# Reshaping a nanobody against a HEAT repeat protein

The surface this nanobody covered was a stretch of helices and adjoining loops on a HEAT repeat domain-containing protein from Hyphomicrobiales, with hydrophobic side chains lying among charged ones.

Target sequence: MKQAGSAATQVELARRAHVTELFNRAAGQLGDGQLEVRLAAIYVLREIGRDFPDLADPVFELLQAHLRERRSRYEESEPPIDVRAIVETLRMRIAADEPSGEF

Starting nanobody: QVQLVESGGGSVQAGGSLRLSCVASGDILDFFLVGWFRQAPGKEREGVAALYINVGETYYADSVKGRFTVSLDNAKNTVYLQMNSLKPEDTALYYCAATKTPSSTRRGQESFDYWGQGTQVTVSA

The predicted pose of the binder on its target:
């Protein structure tokens, strides 16, 4: 029998539930009308993906989908700061996978 | 329904250059990742180069680093593969491939949903 129901296990399950709630809230905030709210959401998502490796792919996919919805790559001379933060976050994830990745 | 069409293949002597083109029938900016693969006779198909369309990052197989360059011309809806300092071992059928499905960790051929028919590159000693 696995050690289900231990105090340490229950604390970890509660922590995971809280992180999932933060992820969902930040995901909704990516479309907020205020720049500061969108930036905060991006940085929260970056931290979640960094601190919780099994959420790194969901975070990447969410940010990639949001970037694509904004309809352009950064071919413009100066993209908005929130878009730049998303691009930086995605680049960090891609670079982190390079040593383990093969085609 | 998106189609990918490669062109620019041909025969060249070792040390030469070729530029392959991959033209998409749909908007190329809708893709997450576009890649070039090649298959030499008697070998398995292998990845050569890839471009993450939205972020602009590129990735290259070790065997082609410094010789090949992948790029995007959005106005022409085209991804290019510039191949310099070609070697006989670069001889292969070259495929353009793409996916709209974001995945941060996978660049293998199973991650790509759309494939061209291929263009032949032959490099003579």

All structures and effects on binding were computed, not measured. Residues are numbered sequentially along each chain, not by an antibody scheme. Each variant was built on the best design so far, called the baseline, and every swap was in the binder.

## A50P/Y52S/T105V

In CDR2, A50 and Y52 rested on target F103 and I94, while T105 in CDR3 met target D97. After these swaps, the binder was predicted to hold on far more loosely than the starting design. No reliable pose emerged, so contacts could not explain the loss.

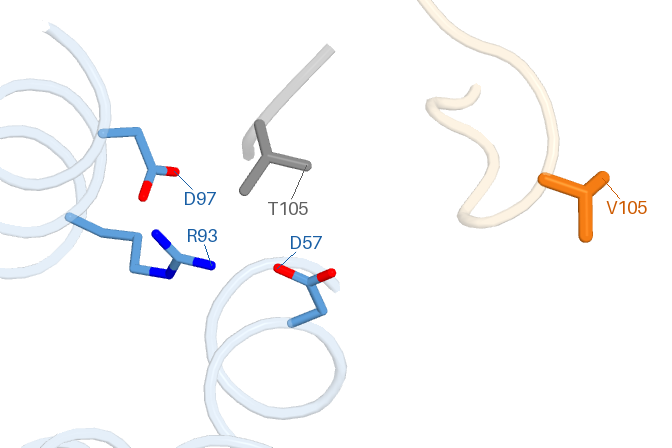
T105V overlaid on the earlier pose near target D57, R93 and D97, with the old side chain gray, the new one orange and target residues blue. Throughout, dashed lines are the polar contacts of just the one model drawn; the text counts only contacts that most of the models share.

## T105Q

This swap changed only the threonine lying against target D97. The modelled complex was likely looser than the baseline. Its pose was uncertain, but glutamine may be too long for a site that accommodated threonine.

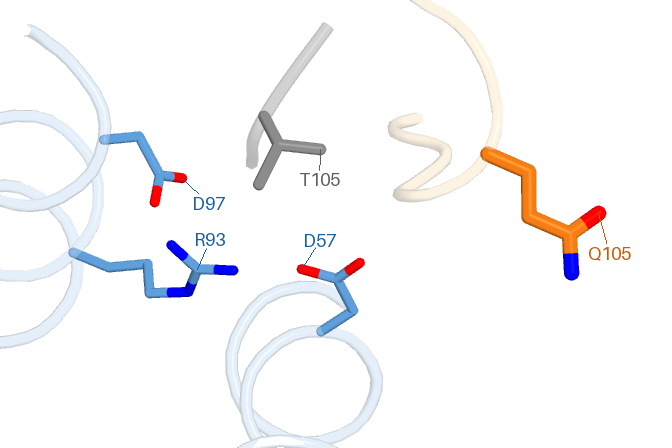
T105Q overlaid on the earlier pose beside target D57, R93 and D97.

## E57Q

E57 in CDR2 formed a salt bridge with target R91. Predicted binding was essentially unaffected by the swap, and the baseline stayed. Q57 only grazed target R91 and I94, while binder N54 gained a hydrogen bond to target R71. The salt bridge was apparently dispensable, or its loss was offset.

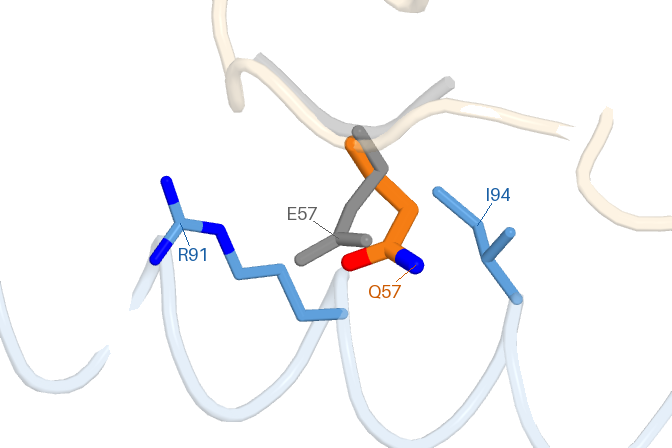
E57Q beside target R91 and I94.

## L29W/Y52P

L29 in CDR1 leaned on target R73, and Y52 on target I94. Once both were replaced, the computed interaction weakened sharply. The binder could not be placed with confidence. Proline may have distorted CDR2, though the bulky tryptophan could also be responsible.

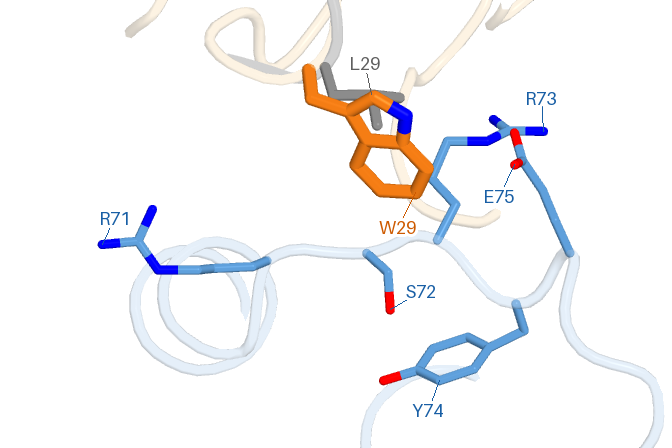
L29W overlaid on the earlier pose near target R71 through E75.

## N54L/S103R/D113A

N54 in CDR2 touched target L67, while S103 and D113 in CDR3 had no stable partners. The model estimated that these swaps boosted binding, making this the new baseline.

L54 lay against target Q64 and R68, with a backbone hydrogen bond to target R71, and binder V55 gained contact with target V87. R103 brushed target D57 and R93, and A113 stayed unengaged. Leucine may suit the carbon-rich stems of long polar side chains, but no swap was tested alone.

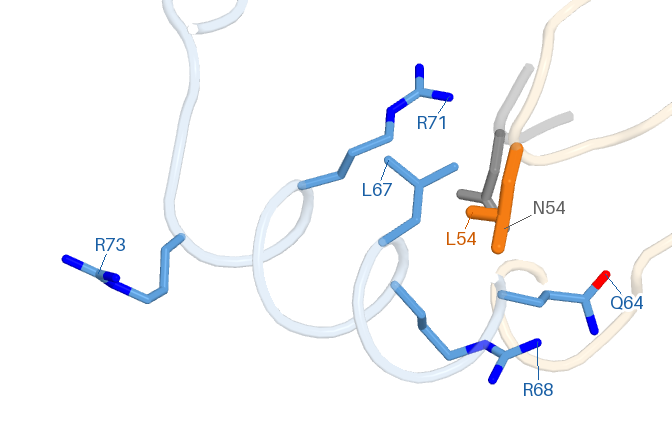
N54L among target Q64, L67, R68, R71 and R73.

## D30A/Y52V

D30 in CDR1 held target R68 through a salt bridge and a backbone hydrogen bond, and Y52 met target I94. After the swaps, the predicted grip was looser than the baseline's.

A30 hardly reached R68, although V52 still touched I94. Binder T105 also lost its contact with target F60 and its hydrogen bond to target D97. Removing either the charge or the aromatic ring could account for the decline.

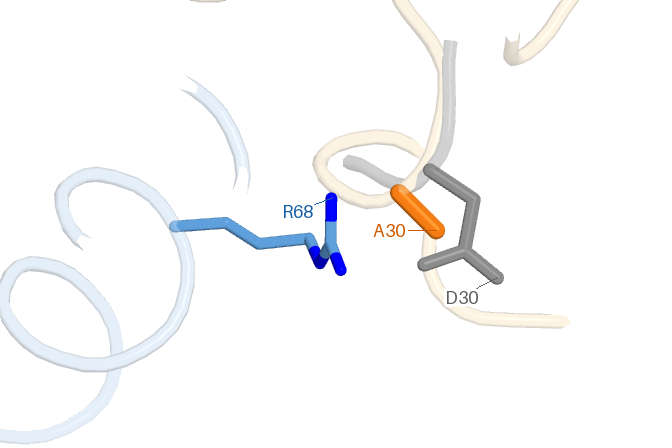
D30A beside target R68.

## E57L

E57 still paired with target R91. With leucine there, the modelled complex was likely tighter, and it became the baseline.

L57 nestled against target R91 and I94, while binder L54 lost touch with target Q64. Since glutamine had made little difference earlier, the gain probably came from hydrophobic packing on the isoleucine and the arginine's stem, beyond simply removing a charge.

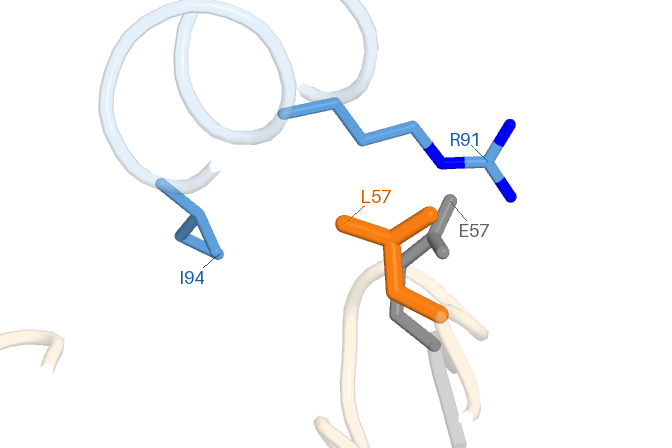
E57L beside target R91 and I94.

## F32H/A50Y/L57G

F32 in CDR1 covered target F60, Q64 and I94. A50 met target F103, and L57 spanned target R91 and I94. Predicted binding was greatly diminished by replacing all three.

The pose shifted. H32 kept F60 and Q64, hydrogen bonding to the latter, but Y50 had no lasting contact and G57 only skimmed target F103. Lost packing at 57 and crowding at 50 are both plausible causes.

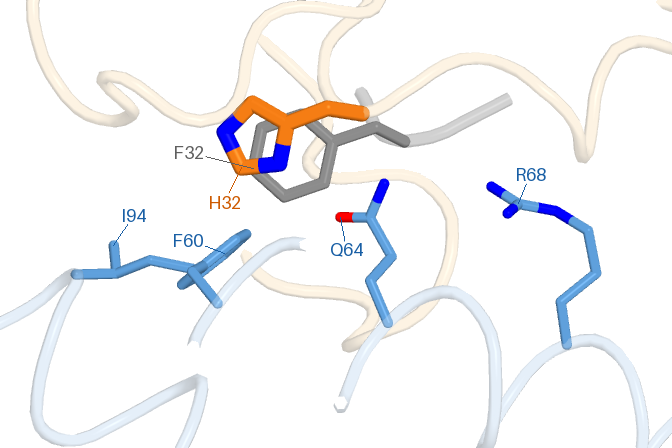
F32H among target F60, Q64, R68 and I94.

## S104N/S111T

Neither CDR3 serine touched the target consistently. Once they were swapped, the computed interaction strengthened, giving a new baseline.

N104 grazed target D57 and F60, and T111 found no partner. Elsewhere, binder F32, Y59 and K100 gained contacts with target L90, I94 and R68 respectively, while binder R107 lost contacts with target E98. The benefit may have come indirectly, through loop shape.

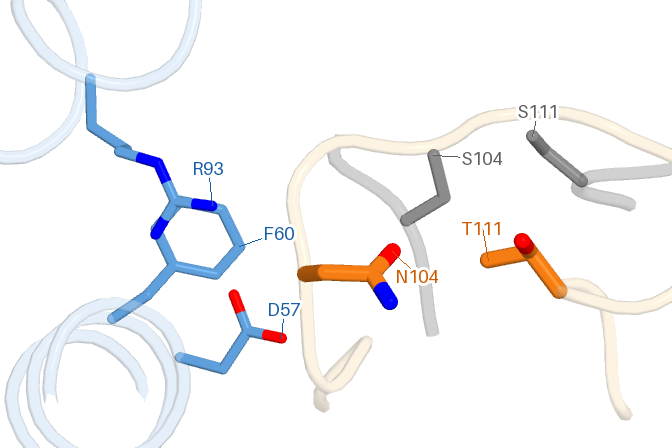
S104N and S111T, with target D57, F60 and R93.

## F31L/T99K/F112Y

F31 in CDR1 brushed target R68, while T99 and F112 in CDR3 made no regular contact. The model estimated that the trio improved binding, and all three were carried forward.

None of the new residues engaged the target steadily. However, binder D27 gained a salt bridge to target R68, and binder L29 added packing and a backbone hydrogen bond to it. Binder D30 lost its own backbone bond there, and F32 left target L90 and I94. CDR1 may have settled more favorably around the arginine.

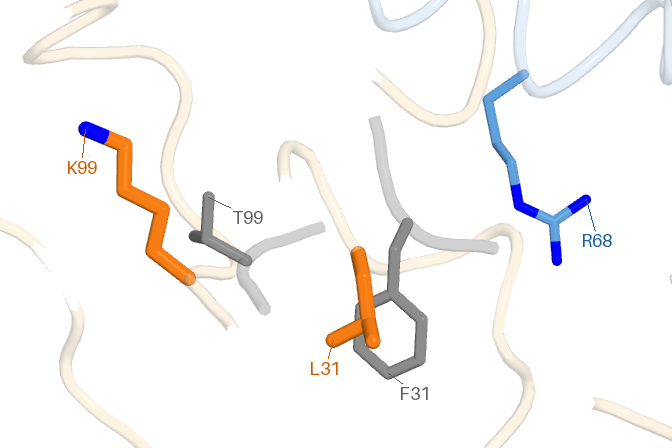
F31L and T99K, with target R68.

## D27Y/Y52L

D27 now paired with target R68, and Y52 still sat on target I94. After these swaps, the binder was expected to hold on much more loosely than the baseline.

Y27 touched target S72 in place of the salt bridge, and L52 kept I94. Binder L29, V55 and L57 lost packing against target R68, V87 and R91 respectively. Both loops seemed disturbed, so neither swap can take the blame alone.

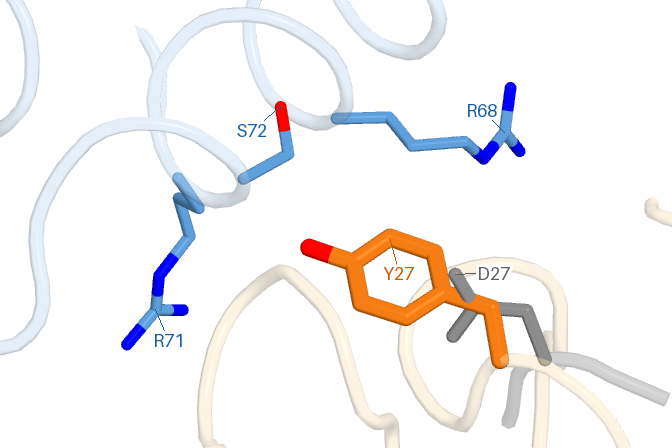
D27Y near target R68, R71 and S72.

## Y52E/L54M/G56D

Within CDR2, Y52 contacted target I94, L54 lay on target L67 and R68, and G56 skimmed target R91. The modelled complex with these swaps was likely far looser than the baseline. No dependable pose was found, though placing acids near a hydrophobic patch could have been costly.

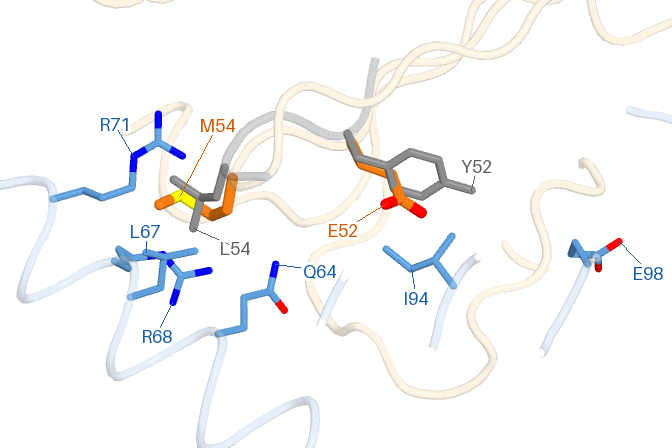
L54M and Y52E, with target Q64, L67, R68, R71, I94 and E98.

## L54Q/G108P/Q109P

L54 rested on target L67 and R68, while G108 and Q109 in CDR3 had no stable partners. Predicted binding was diminished by this combination.

Q54 kept both contacts and added hydrogen bonds to target R71, while P108 grazed target F103. These contacts do not explain the loss. The adjacent prolines may have strained CDR3, or position 54 may prefer a hydrophobic residue.

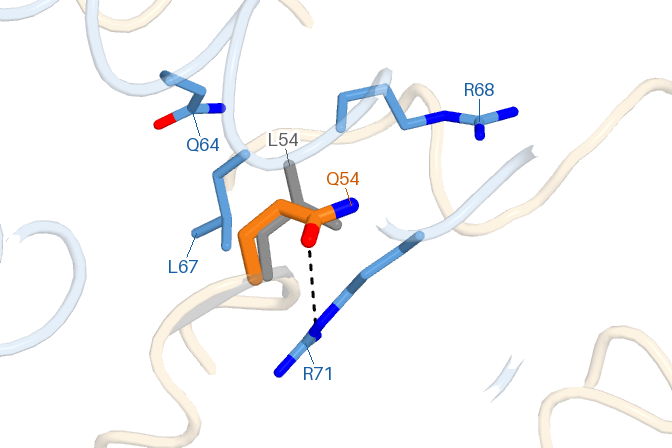
L54Q among target Q64, L67, R68 and R71.

## D30Y/A50I/Y59D

D30 paired with target R68, while A50 and Y59 in CDR2 touched target F103 and G101. Once these swaps were introduced, the computed interaction weakened greatly.

Y30 lay against R68 without the salt bridge, and both I50 and D59 met F103. Binder D27 also lost its salt bridge, and F32 and L54 slipped off target Q64 and L67. Depriving R68 of its acidic partners probably contributed.

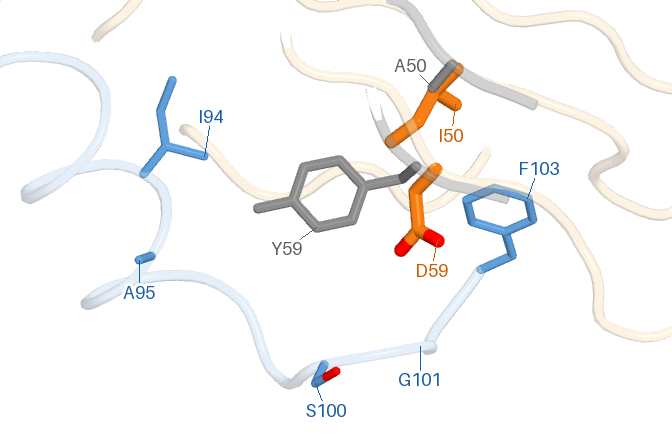
Y59D and A50I near target I94, A95, S100, G101 and F103.

## L57W/R106K

L57 covered target R91 and I94. R106 in CDR3 hydrogen bonded to the backbone of target D97 and leaned on target E98. The model estimated that the pair of swaps reduced binding.

W57 kept leucine's partners and also reached target A95, while K106 retained only E98. Binder R107 lost a hydrogen bond to that residue's backbone, although binder R103 gained a salt bridge to target D57. The lost hydrogen bonds may have outweighed the additions, or tryptophan may have fitted poorly.

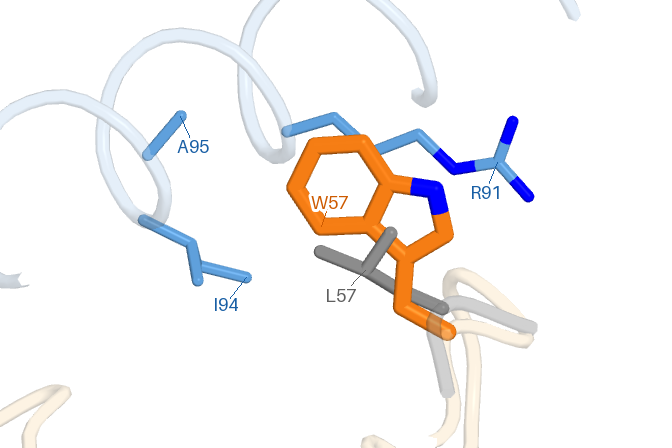
L57W beside target R91, I94 and A95.

## T105W

T105 sat against target F60 and I94 and hydrogen bonded to target D97. After this single swap, the predicted hold was far looser than the baseline's.

W105 touched target F60, R93 and D97 but lacked the hydrogen bond. Binder R103 lost a salt bridge to target E61, R106 its bond to target D97, and L57 its contact with target R91. Together with T105Q, this suggests a snug site where larger side chains fit badly.

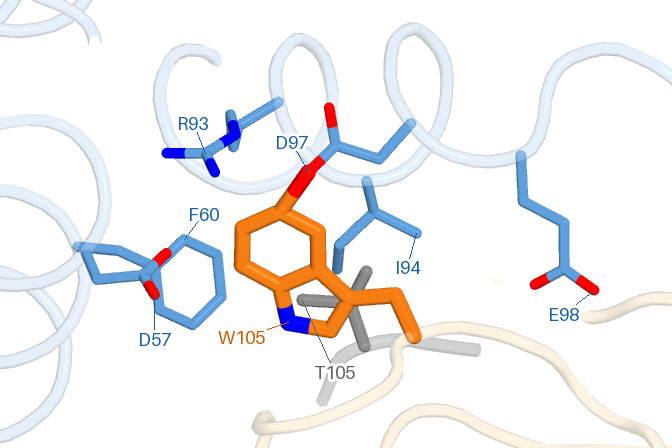
T105W among target D57, F60, R93, I94, D97 and E98.

## D30S/A50L/L54S

D30 paired with target R68, A50 met target F103, and L54 covered target L67 and R68. With these swaps, the modelled complex was likely much looser than the baseline.

S30 scarcely reached R68, L50 stayed on F103, and S54 hydrogen bonded to target Q64 and R71. Binder F32 and T105 lost packing on target Q64 and F60. The new polar contacts apparently could not make up for the lost salt bridge and packing.

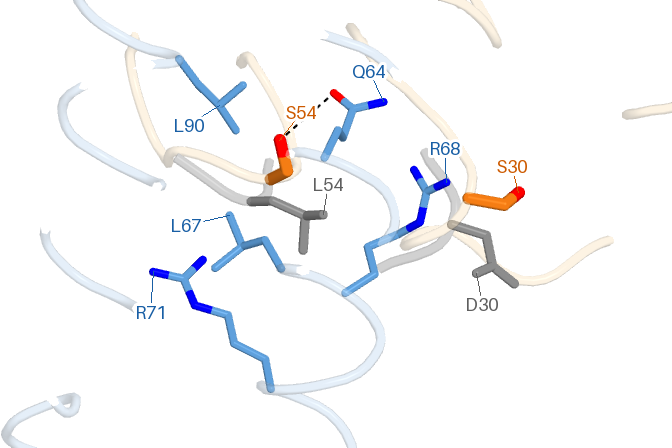
L54S and D30S, with target Q64, L67, R68, R71 and L90.

## What this target wants

The best design was the baseline reached with F31L/T99K/F112Y, which also carried N54L/S103R/D113A, E57L and S104N/S111T. It was predicted to bind far better than the start, with a confidently modelled interface.

Final sequence: QVQLVESGGGSVQAGGSLRLSCVASGDILDLFLVGWFRQAPGKEREGVAALYILVGLTYYADSVKGRFTVSLDNAKNTVYLQMNSLKPEDTALYYCAAKKTPRNTRRGQETYAYWGQGTQVTVSA

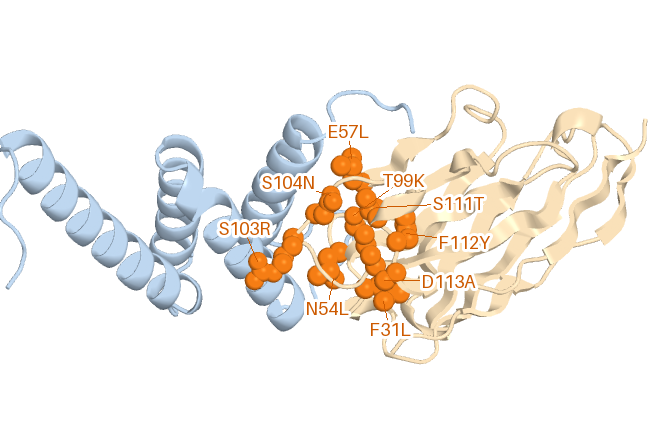
The final complex, with the target pale blue, the binder pale orange and side chains that differ from the start as orange spheres.

The predictions favor a hydrophobic CDR2 against the target's helices: Y52 on I94, L54 on L67 and R68, V55 on V87, L90 and R91, and L57 on R91 and I94. Leucine at 57 has the clearest support, having helped on its own. Binder F32 and P102 extend this packing over target F60 and Q64.

Around that core, they favor complementary charges: binder D27 and D30 for target R68, binder R103 for target E61, and binder R106 and R107 along target D97 and E98. Position 105 appears to need a compact side chain, with threonine supplying both packing and a hydrogen bond.

The predictions argue most directly against enlarging T105. Replacing Y52, enlarging A50 beside target F103, or removing the CDR1 acids also always accompanied weaker predicted binding, although those swaps were only tried in combination with others.